User: The target is a nuclear transport factor 2 family protein from Chloroflexota, possibly just one domain of it, and the design is a 77-residue minibinder.

Target sequence: MSEPASDLTKSFKRYLHAFNQRDVEGLLAEMHFPHMRLVDDVFQRWETSDGMAEMEEFVTKSLKSEGWHTSEAKSIEAVQVGPEKVHLANRMSRLKEDGTEYNTFDTPWIFTKVDGRWGVRFRSSFLKNAVGGAGTDYLVEEGK

Starting design: MTVLEFIEEILSKFGEVKLKENYLLGKIPASKVNHLTLGEELERKMREKFGEESDNYDVFVFLAPQNYVIIVLSKRR

A model of the two together, with the target as the first chain:
Amino acid sequence: MSEPASDLTKSFKRYLHAFNQRDVEGLLAEMHFPHMRLVDDVFQRWETSDGMAEMEEFVTKSLKSEGWHTSEAKSIEAVQVGPEKVHLANRMSRLKEDGTEYNTFDTPWIFTKVDGRWGVRFRSSFLKNAVGGAGTDYLVEEGK
Amino acid sequence: MTVLEFIEEILSKFGEVKLKENYLLGKIPASKVNHLTLGEELERKMREKFGEESDNYDVFVFLAPQNYVIIVLSKRR
């Protein structure tokens, strides 16, 4: 595994740990901004970490309403590696307390190196039944 | 013509393109493009036409389920 791919696998694992603790500052520390996310036809763009932090409050409520207990990485693979851009092919599961995996999905991530620091610029997510964000403009394509 | 408008013109021949002020989102059947080389091809064309201005943009290309290629062009700052 190349050195950037190993470092970015560690970055994704740090994000996942923070995600599971609902440590919003921890998961934002792995990002670059502007940050983008695509789920189905919903495209989100955050110009700053503060904007994304607001969205994470909604995500915490949504997770609780689902009966979410924890998330696990099923696989993490660097599929394209360049000096300043890396694609990780990630697969994740959301689990209930009894261990039921109720949402298993692919989430490819794109990291870029900016001013010597790696960070996530783009997340594509194939999360089932995703709920759109609040507080920013984004595109929603319904019934198409 | 802006960098985003230039790329919109290219990609619209192959699939759906949504253009916004600071980014572009493309959705193209995987049969029409090679997702492994498309990003570099777009970056090269951008550089040829706009020179150093093209360095202000990130190009993200990846294969999605259902055999689509997703393209995102995003202004860095």

How does the design sit?

Expert: Every structure and binding outcome here comes from computation rather than experiment. The binder lays its strands against the target's. Binder Phe60, on strand 3, nestles among target Met36, Lys85, Ile110, Thr112, Arg121 and Phe122. Binder Phe62 meets target Phe122 and Ser124, while binder Ala64 and Pro65 cover target Phe126. Binder Tyr23, Leu25 and Val72 add packing, and binder Glu43 and Asp58 form salt bridges with target Lys85 and Arg121, respectively.

User: The first step changes the binder's lysine 18 to arginine, asparagine 22 to leucine, leucine 25 to valine and phenylalanine 60 to glutamine. What happens?

Expert: The set is predicted to be deleterious, and no reliable pose emerges. Positions 18 and 22 only graze the target, but valine shortens the side chain reaching target Leu38, and glutamine puts a polar amide among largely hydrophobic neighbours. Either could contribute. The starting design remains the parent sequence, the best so far, on which the next mutation is made.

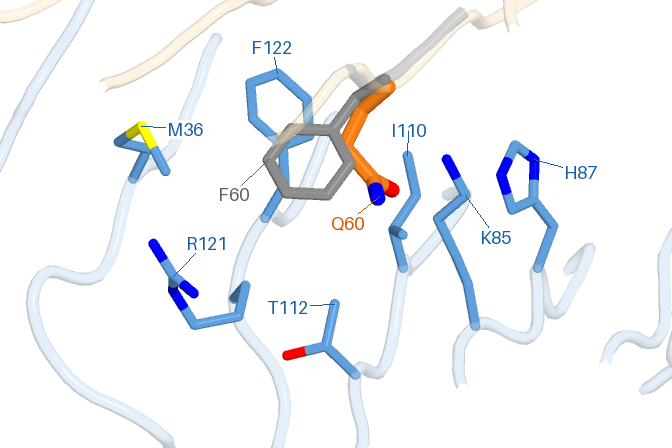
Phenylalanine 60 to glutamine, overlaid on the earlier pose near target Met36, Ile110 and Phe122, with the old side chain gray, the new one orange and target residues blue. The close-ups each come from a single predicted structure, whose polar contacts are dashed; the discussion ignores those that don't recur across predictions.

User: What about valine 72 to phenylalanine?

Expert: This variant is predicted to bind more weakly and is dropped. Binder Val72, on strand 4, fits against target Phe43 and Phe122. A ring may be too bulky there, though the new pose is too uncertain to show it.

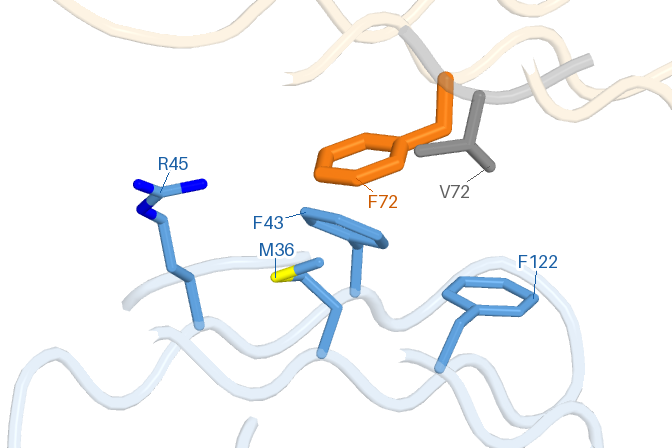
Valine 72 to phenylalanine, with target Phe43 and Phe122.

User: And asparagine 22 to lysine, tyrosine 23 to asparagine, phenylalanine 60 to leucine and phenylalanine 62 to leucine?

Expert: That is a large predicted loss, with no dependable pose. The mutations strip away binder rings that lie against target Phe43, Phe122 and their neighbours. The smaller replacements probably cover less surface, but their effects cannot be separated.

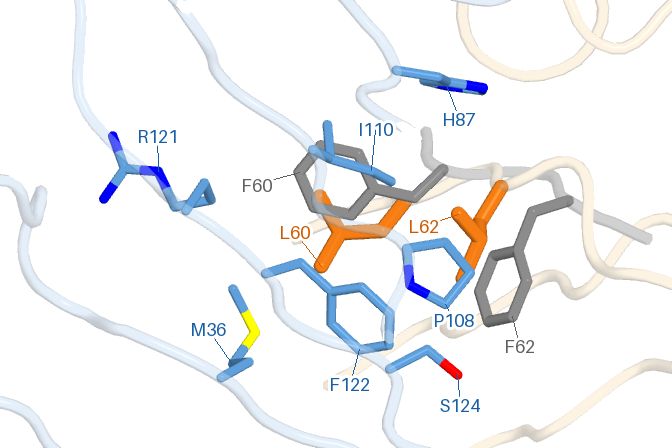
Phenylalanine 60 to leucine and phenylalanine 62 to leucine, with target Ile110, Phe122 and Ser124.

User: Suppose we change glutamate 43 to tryptophan, aspartate 58 to tyrosine, phenylalanine 60 to leucine and valine 72 to lysine.

Expert: The combination is predicted to be severely damaging, and its placement is unresolved. It removes the acids paired with target Lys85 and Arg121, shrinks binder Phe60 and brings a charge beside target Phe43 and Phe122. Any of these might hurt.

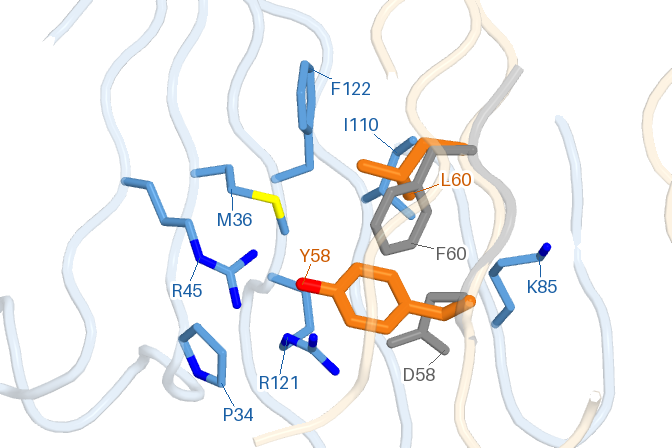
Phenylalanine 60 to leucine and aspartate 58 to tyrosine, overlaid on the earlier pose near target Met36, Arg121 and Phe122.

User: How does tyrosine 23 to leucine fare alone?

Expert: It is predicted to diminish binding. Binder Tyr23, on strand 2, rests against target Phe43 and Arg45. Leucine may fit that surface less well, but without a trustworthy pose this is a guess.

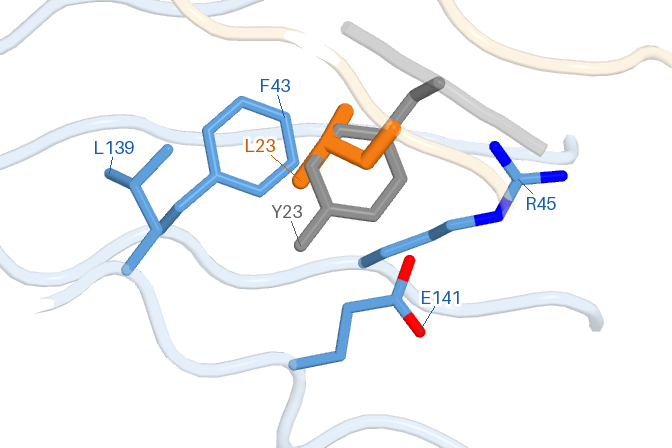
Tyrosine 23 to leucine, with target Phe43 and Arg45.

User: And lysine 20 to tyrosine?

Expert: The mutation is predicted to be deleterious, and the binder finds no clear placement. Binder Lys20 is in a loop with no stable hold on the target, so its contacts do not explain this. The parent sequence is still the starting design.

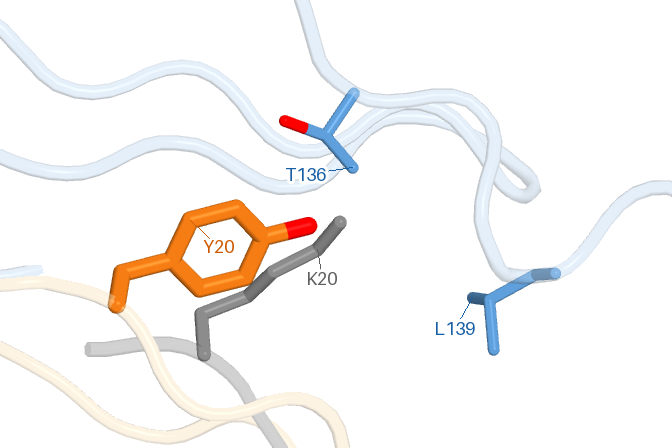
Lysine 20 to tyrosine, with target Thr136 and Leu139.

User: What does serine 74 to asparagine do?

Expert: It is predicted to boost binding greatly, and it enters the parent sequence. On strand 4, both side chains touch target Met36 and hydrogen-bond to target Arg45, so local contacts hardly explain the gain. However, the pose shifts. Binder Lys18 gains a salt bridge to target Asp137 and a hydrogen bond to the backbone of target Tyr138. Binder Tyr23 reaches target Thr136, while binder Phe62 leaves target Ser124. The benefit may come from this reseating.

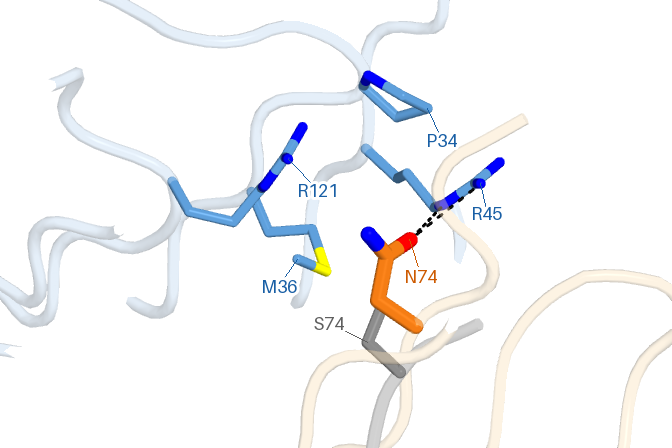
Serine 74 to asparagine, with target Met36 and Arg45.

User: Now take lysine 18 to glutamate, lysine 20 to proline, tyrosine 23 to lysine and glutamate 43 to arginine.

Expert: Together they are predicted to bind much more weakly, with no convincing pose, and are discarded. The charge reversals at binder positions 18 and 43 would turn attraction to target Asp137 and Lys85 into repulsion. The ring against target Phe43 also goes, and proline may strain the binder's loop.

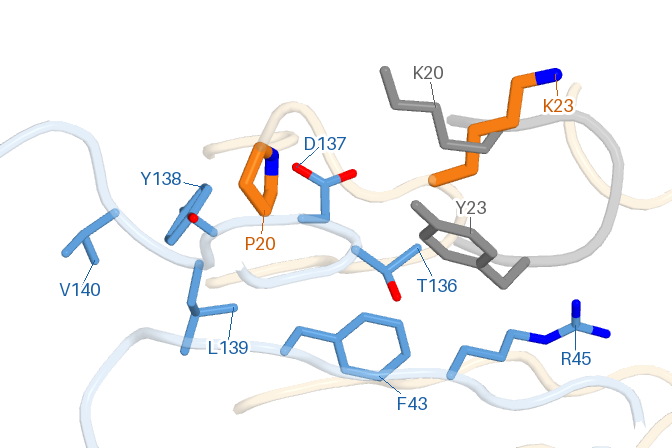
Tyrosine 23 to lysine and lysine 20 to proline, overlaid on the earlier pose near target Phe43, Arg45 and Asp137.

User: What about isoleucine 70 to arginine?

Expert: This is predicted to be beneficial and joins the parent sequence. Binder Ile70, on strand 4, only brushes target Leu139. Arginine forms a salt bridge with target Asp41 and a hydrogen bond to the backbone of target Asp40, so its length and positive charge seem to suit this acidic loop. As the pose shifts, binder Lys18 trades target Asp137 and Tyr138 for Asp41, binder Leu25 packs against target Leu38, and binder Tyr23 leaves target Arg45.

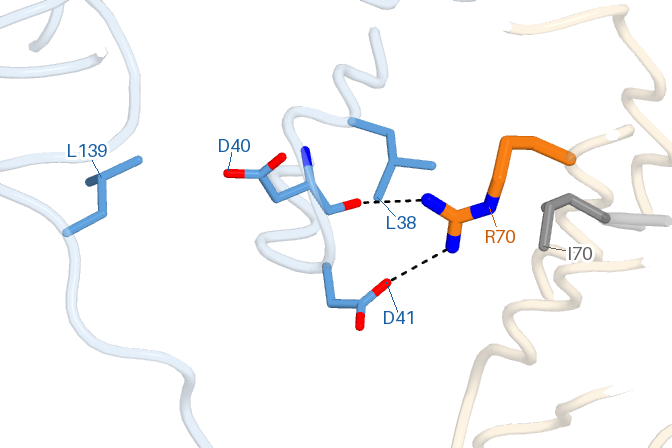
Isoleucine 70 to arginine, with target Asp40 and Asp41.

User: And proline 65 to leucine?

Expert: A large predicted loss follows, so the proline stays. Either residue touches target Phe126, but the binder moves. Although its Asp58 and Phe60 gain packing, its Lys18 loses target Asp41 and its Leu25 loses target Leu38. Proline's rigidity may hold this loop in a shape that seats the binder well.

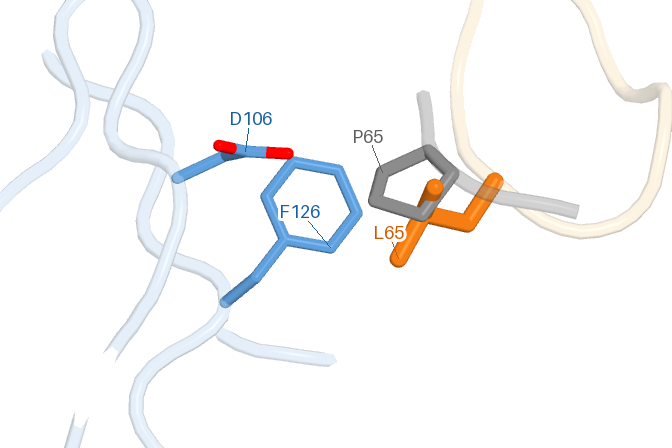
Proline 65 to leucine, with target Asp106 and Phe126.

User: What happens with phenylalanine 60 to threonine?

Expert: It is predicted to be highly damaging, and no firm pose remains. The binder's ring spans target Met36, Ile110, Arg121 and Phe122, a space that small, polar threonine probably cannot fill. This single mutation agrees with the earlier sets containing glutamine or leucine here.

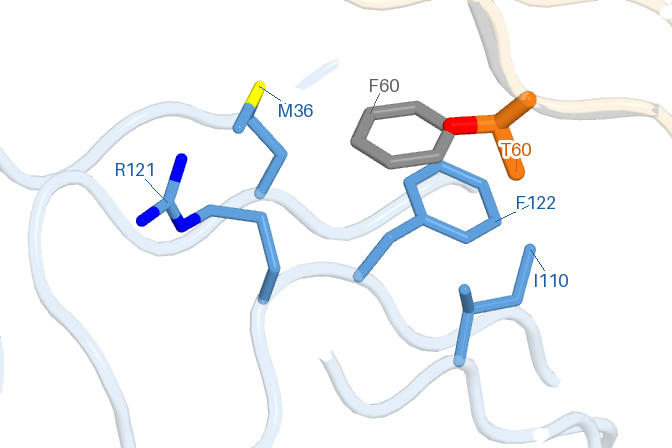
Phenylalanine 60 to threonine, overlaid on the earlier pose near target Met36, Ile110, Arg121 and Phe122.

User: Consider lysine 18 to aspartate, valine 61 to tyrosine, phenylalanine 62 to alanine and asparagine 74 to valine.

Expert: This step is predicted to diminish binding sharply and is not kept. Binder Tyr61 gains packing with target His87, but binder Ala62 retains only target Pro108, giving up Phe122, Ser124 and Phe126. Binder Asp18 cannot pair with target Asp41, and binder Val74 loses the hydrogen bond to target Arg45. The binder's polar links to target Lys85 also disappear, so the blame may be shared.

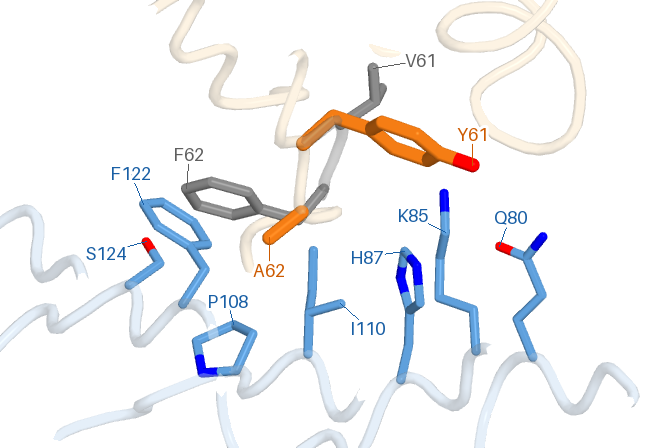
Phenylalanine 62 to alanine and valine 61 to tyrosine, with target His87, Pro108 and Phe122.

User: How about lysine 20 to glutamate, alanine 64 to methionine, arginine 70 to tyrosine and arginine 77 to isoleucine?

Expert: The variant is predicted to bind far more weakly. Binder Tyr70 lies against target Leu38 instead of bonding to Asp40 and Asp41. Binder Ile77 swaps a salt bridge with target Glu47 for packing against Pro34. Binder Met64 still touches target Phe126, and binder position 20 stays free. In the shifted pose, binder Lys18 also releases target Asp41, so the new packing may be poor compensation for lost charge pairs.

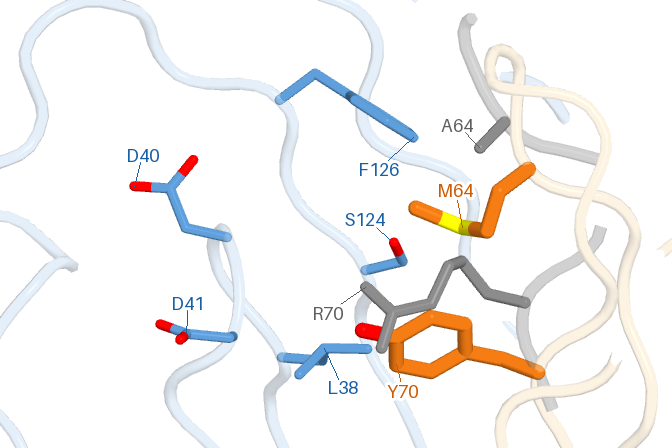
Arginine 70 to tyrosine and alanine 64 to methionine, with target Leu38, Asp41 and Phe126.

User: And glutamate 43 to phenylalanine, proline 65 to leucine, arginine 70 to leucine and arginine 77 to histidine?

Expert: These are predicted to be strongly deleterious, leaving the pose in doubt. They remove the binder's partners in salt bridges to target Lys85, Asp41 and Glu47, and include the proline mutation that fares badly alone. The parent sequence is unchanged.

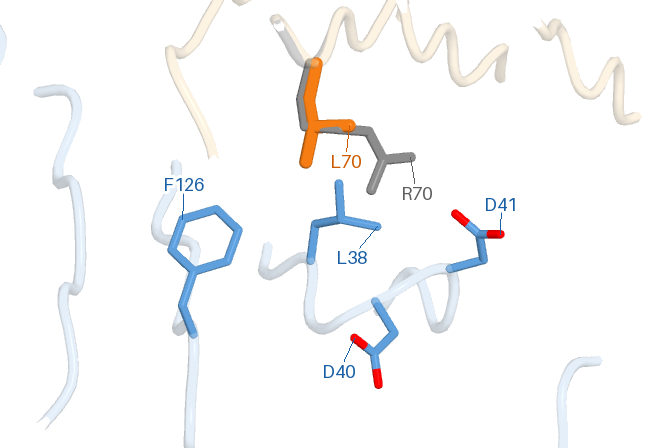
Arginine 70 to leucine, overlaid on the earlier pose near target Asp40 and Asp41.

User: Next come asparagine 56 to aspartate, phenylalanine 62 to tyrosine, asparagine 74 to serine and lysine 75 to leucine.

Expert: The set is predicted to be advantageous, and all of it passes into the parent sequence. Binder Tyr62 keeps the ring's packing and adds a hydrogen bond to target Ser124, a plausible but unisolated contributor. Binder Ser74 sheds packing yet still bonds to target Arg45, as does the backbone of binder Leu75. Binder Asp56 makes no lasting contact. Elsewhere, binder Arg70 gains target Leu38 and binder Arg77 loses target Glu47. Serine's return suggests that asparagine is dispensable in this setting.

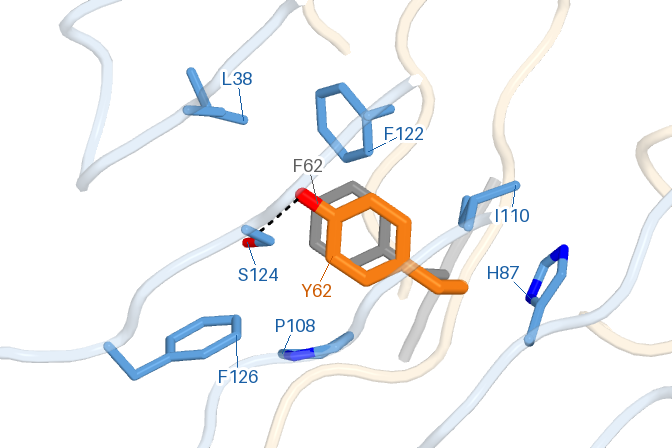
Phenylalanine 62 to tyrosine, with target Pro108, Phe122, Ser124 and Phe126.

User: What of tyrosine 23 to phenylalanine, leucine 36 to histidine, valine 61 to glycine and tyrosine 62 to threonine?

Expert: They bring a steep predicted loss and no settled pose. Threonine removes the binder's ring from target Pro108, Phe122 and Phe126, glycine may loosen strand 3, and histidine alters the contact with target Gln80. The milder change facing target Phe43 cannot be judged separately.

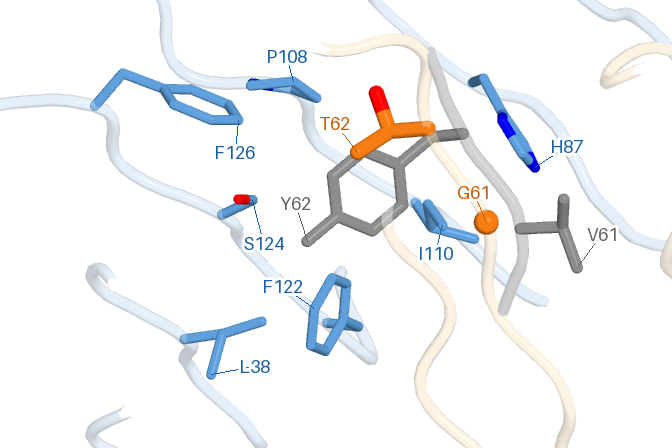
Tyrosine 62 to threonine and valine 61 to glycine, overlaid on the earlier pose near target His87, Phe122 and Ser124.

User: And tyrosine 23 to isoleucine?

Expert: It is predicted to be neutral, so the parent sequence keeps tyrosine. Both residues pack against target Phe43. Target Arg45 loses its hydrogen bond with binder Ser74 but gains one with the backbone of binder Arg77. A ring seems optional here, although leucine fares worse in the starting design, perhaps because its shape or the pose differs.

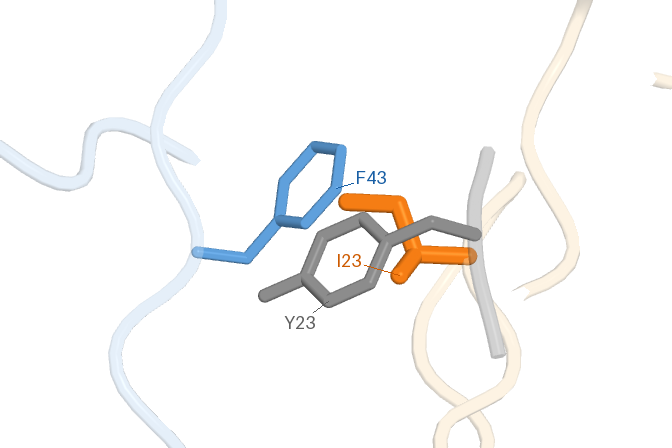
Tyrosine 23 to isoleucine, with target Phe43.

User: Which design is best overall?

Expert: The one carrying asparagine 56 to aspartate, phenylalanine 62 to tyrosine, isoleucine 70 to arginine and lysine 75 to leucine, with Ser74 restored. It is predicted to bind much more tightly than the starting design, and its interface is modelled with confidence.

Final design: MTVLEFIEEILSKFGEVKLKENYLLGKIPASKVNHLTLGEELERKMREKFGEESDDYDVFVYLAPQNYVRIVLSLRR

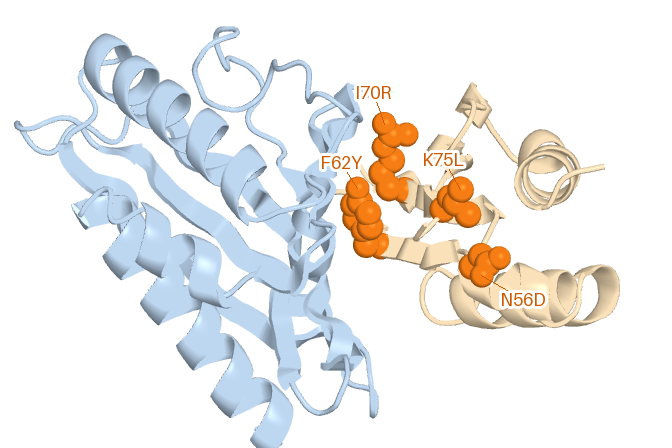
The whole final complex, with the target pale blue, the binder pale orange and side chains that differ from the start as orange spheres.

User: So what does this target want from a binder?

Expert: The predictions favor aromatic rings over the target's hydrophobic strand surface: binder Phe60 against target Met36, Ile110 and Phe122, and binder Tyr62 against target Pro108, Phe122 and Phe126, with a hydrogen bond to Ser124. Beside these, they favor a compact binder Val72, a rigid Pro65, and tyrosine or isoleucine at binder position 23 to cover target Phe43.

Around that core, the favored design matches charges: binder Arg70 and Lys18 face target Asp41, while binder Glu43 and Asp58 meet target Lys85 and Arg121. Serine or asparagine at binder position 74 can hydrogen-bond to target Arg45.

The predictions argue against a small polar residue at binder position 60, a bulky ring at 72, leucine at 65 and, for unclear reasons, tyrosine at 20. Less certainly, since the evidence comes from combined mutations, they also discourage losing the ring at 62 and removing or reversing the paired charges.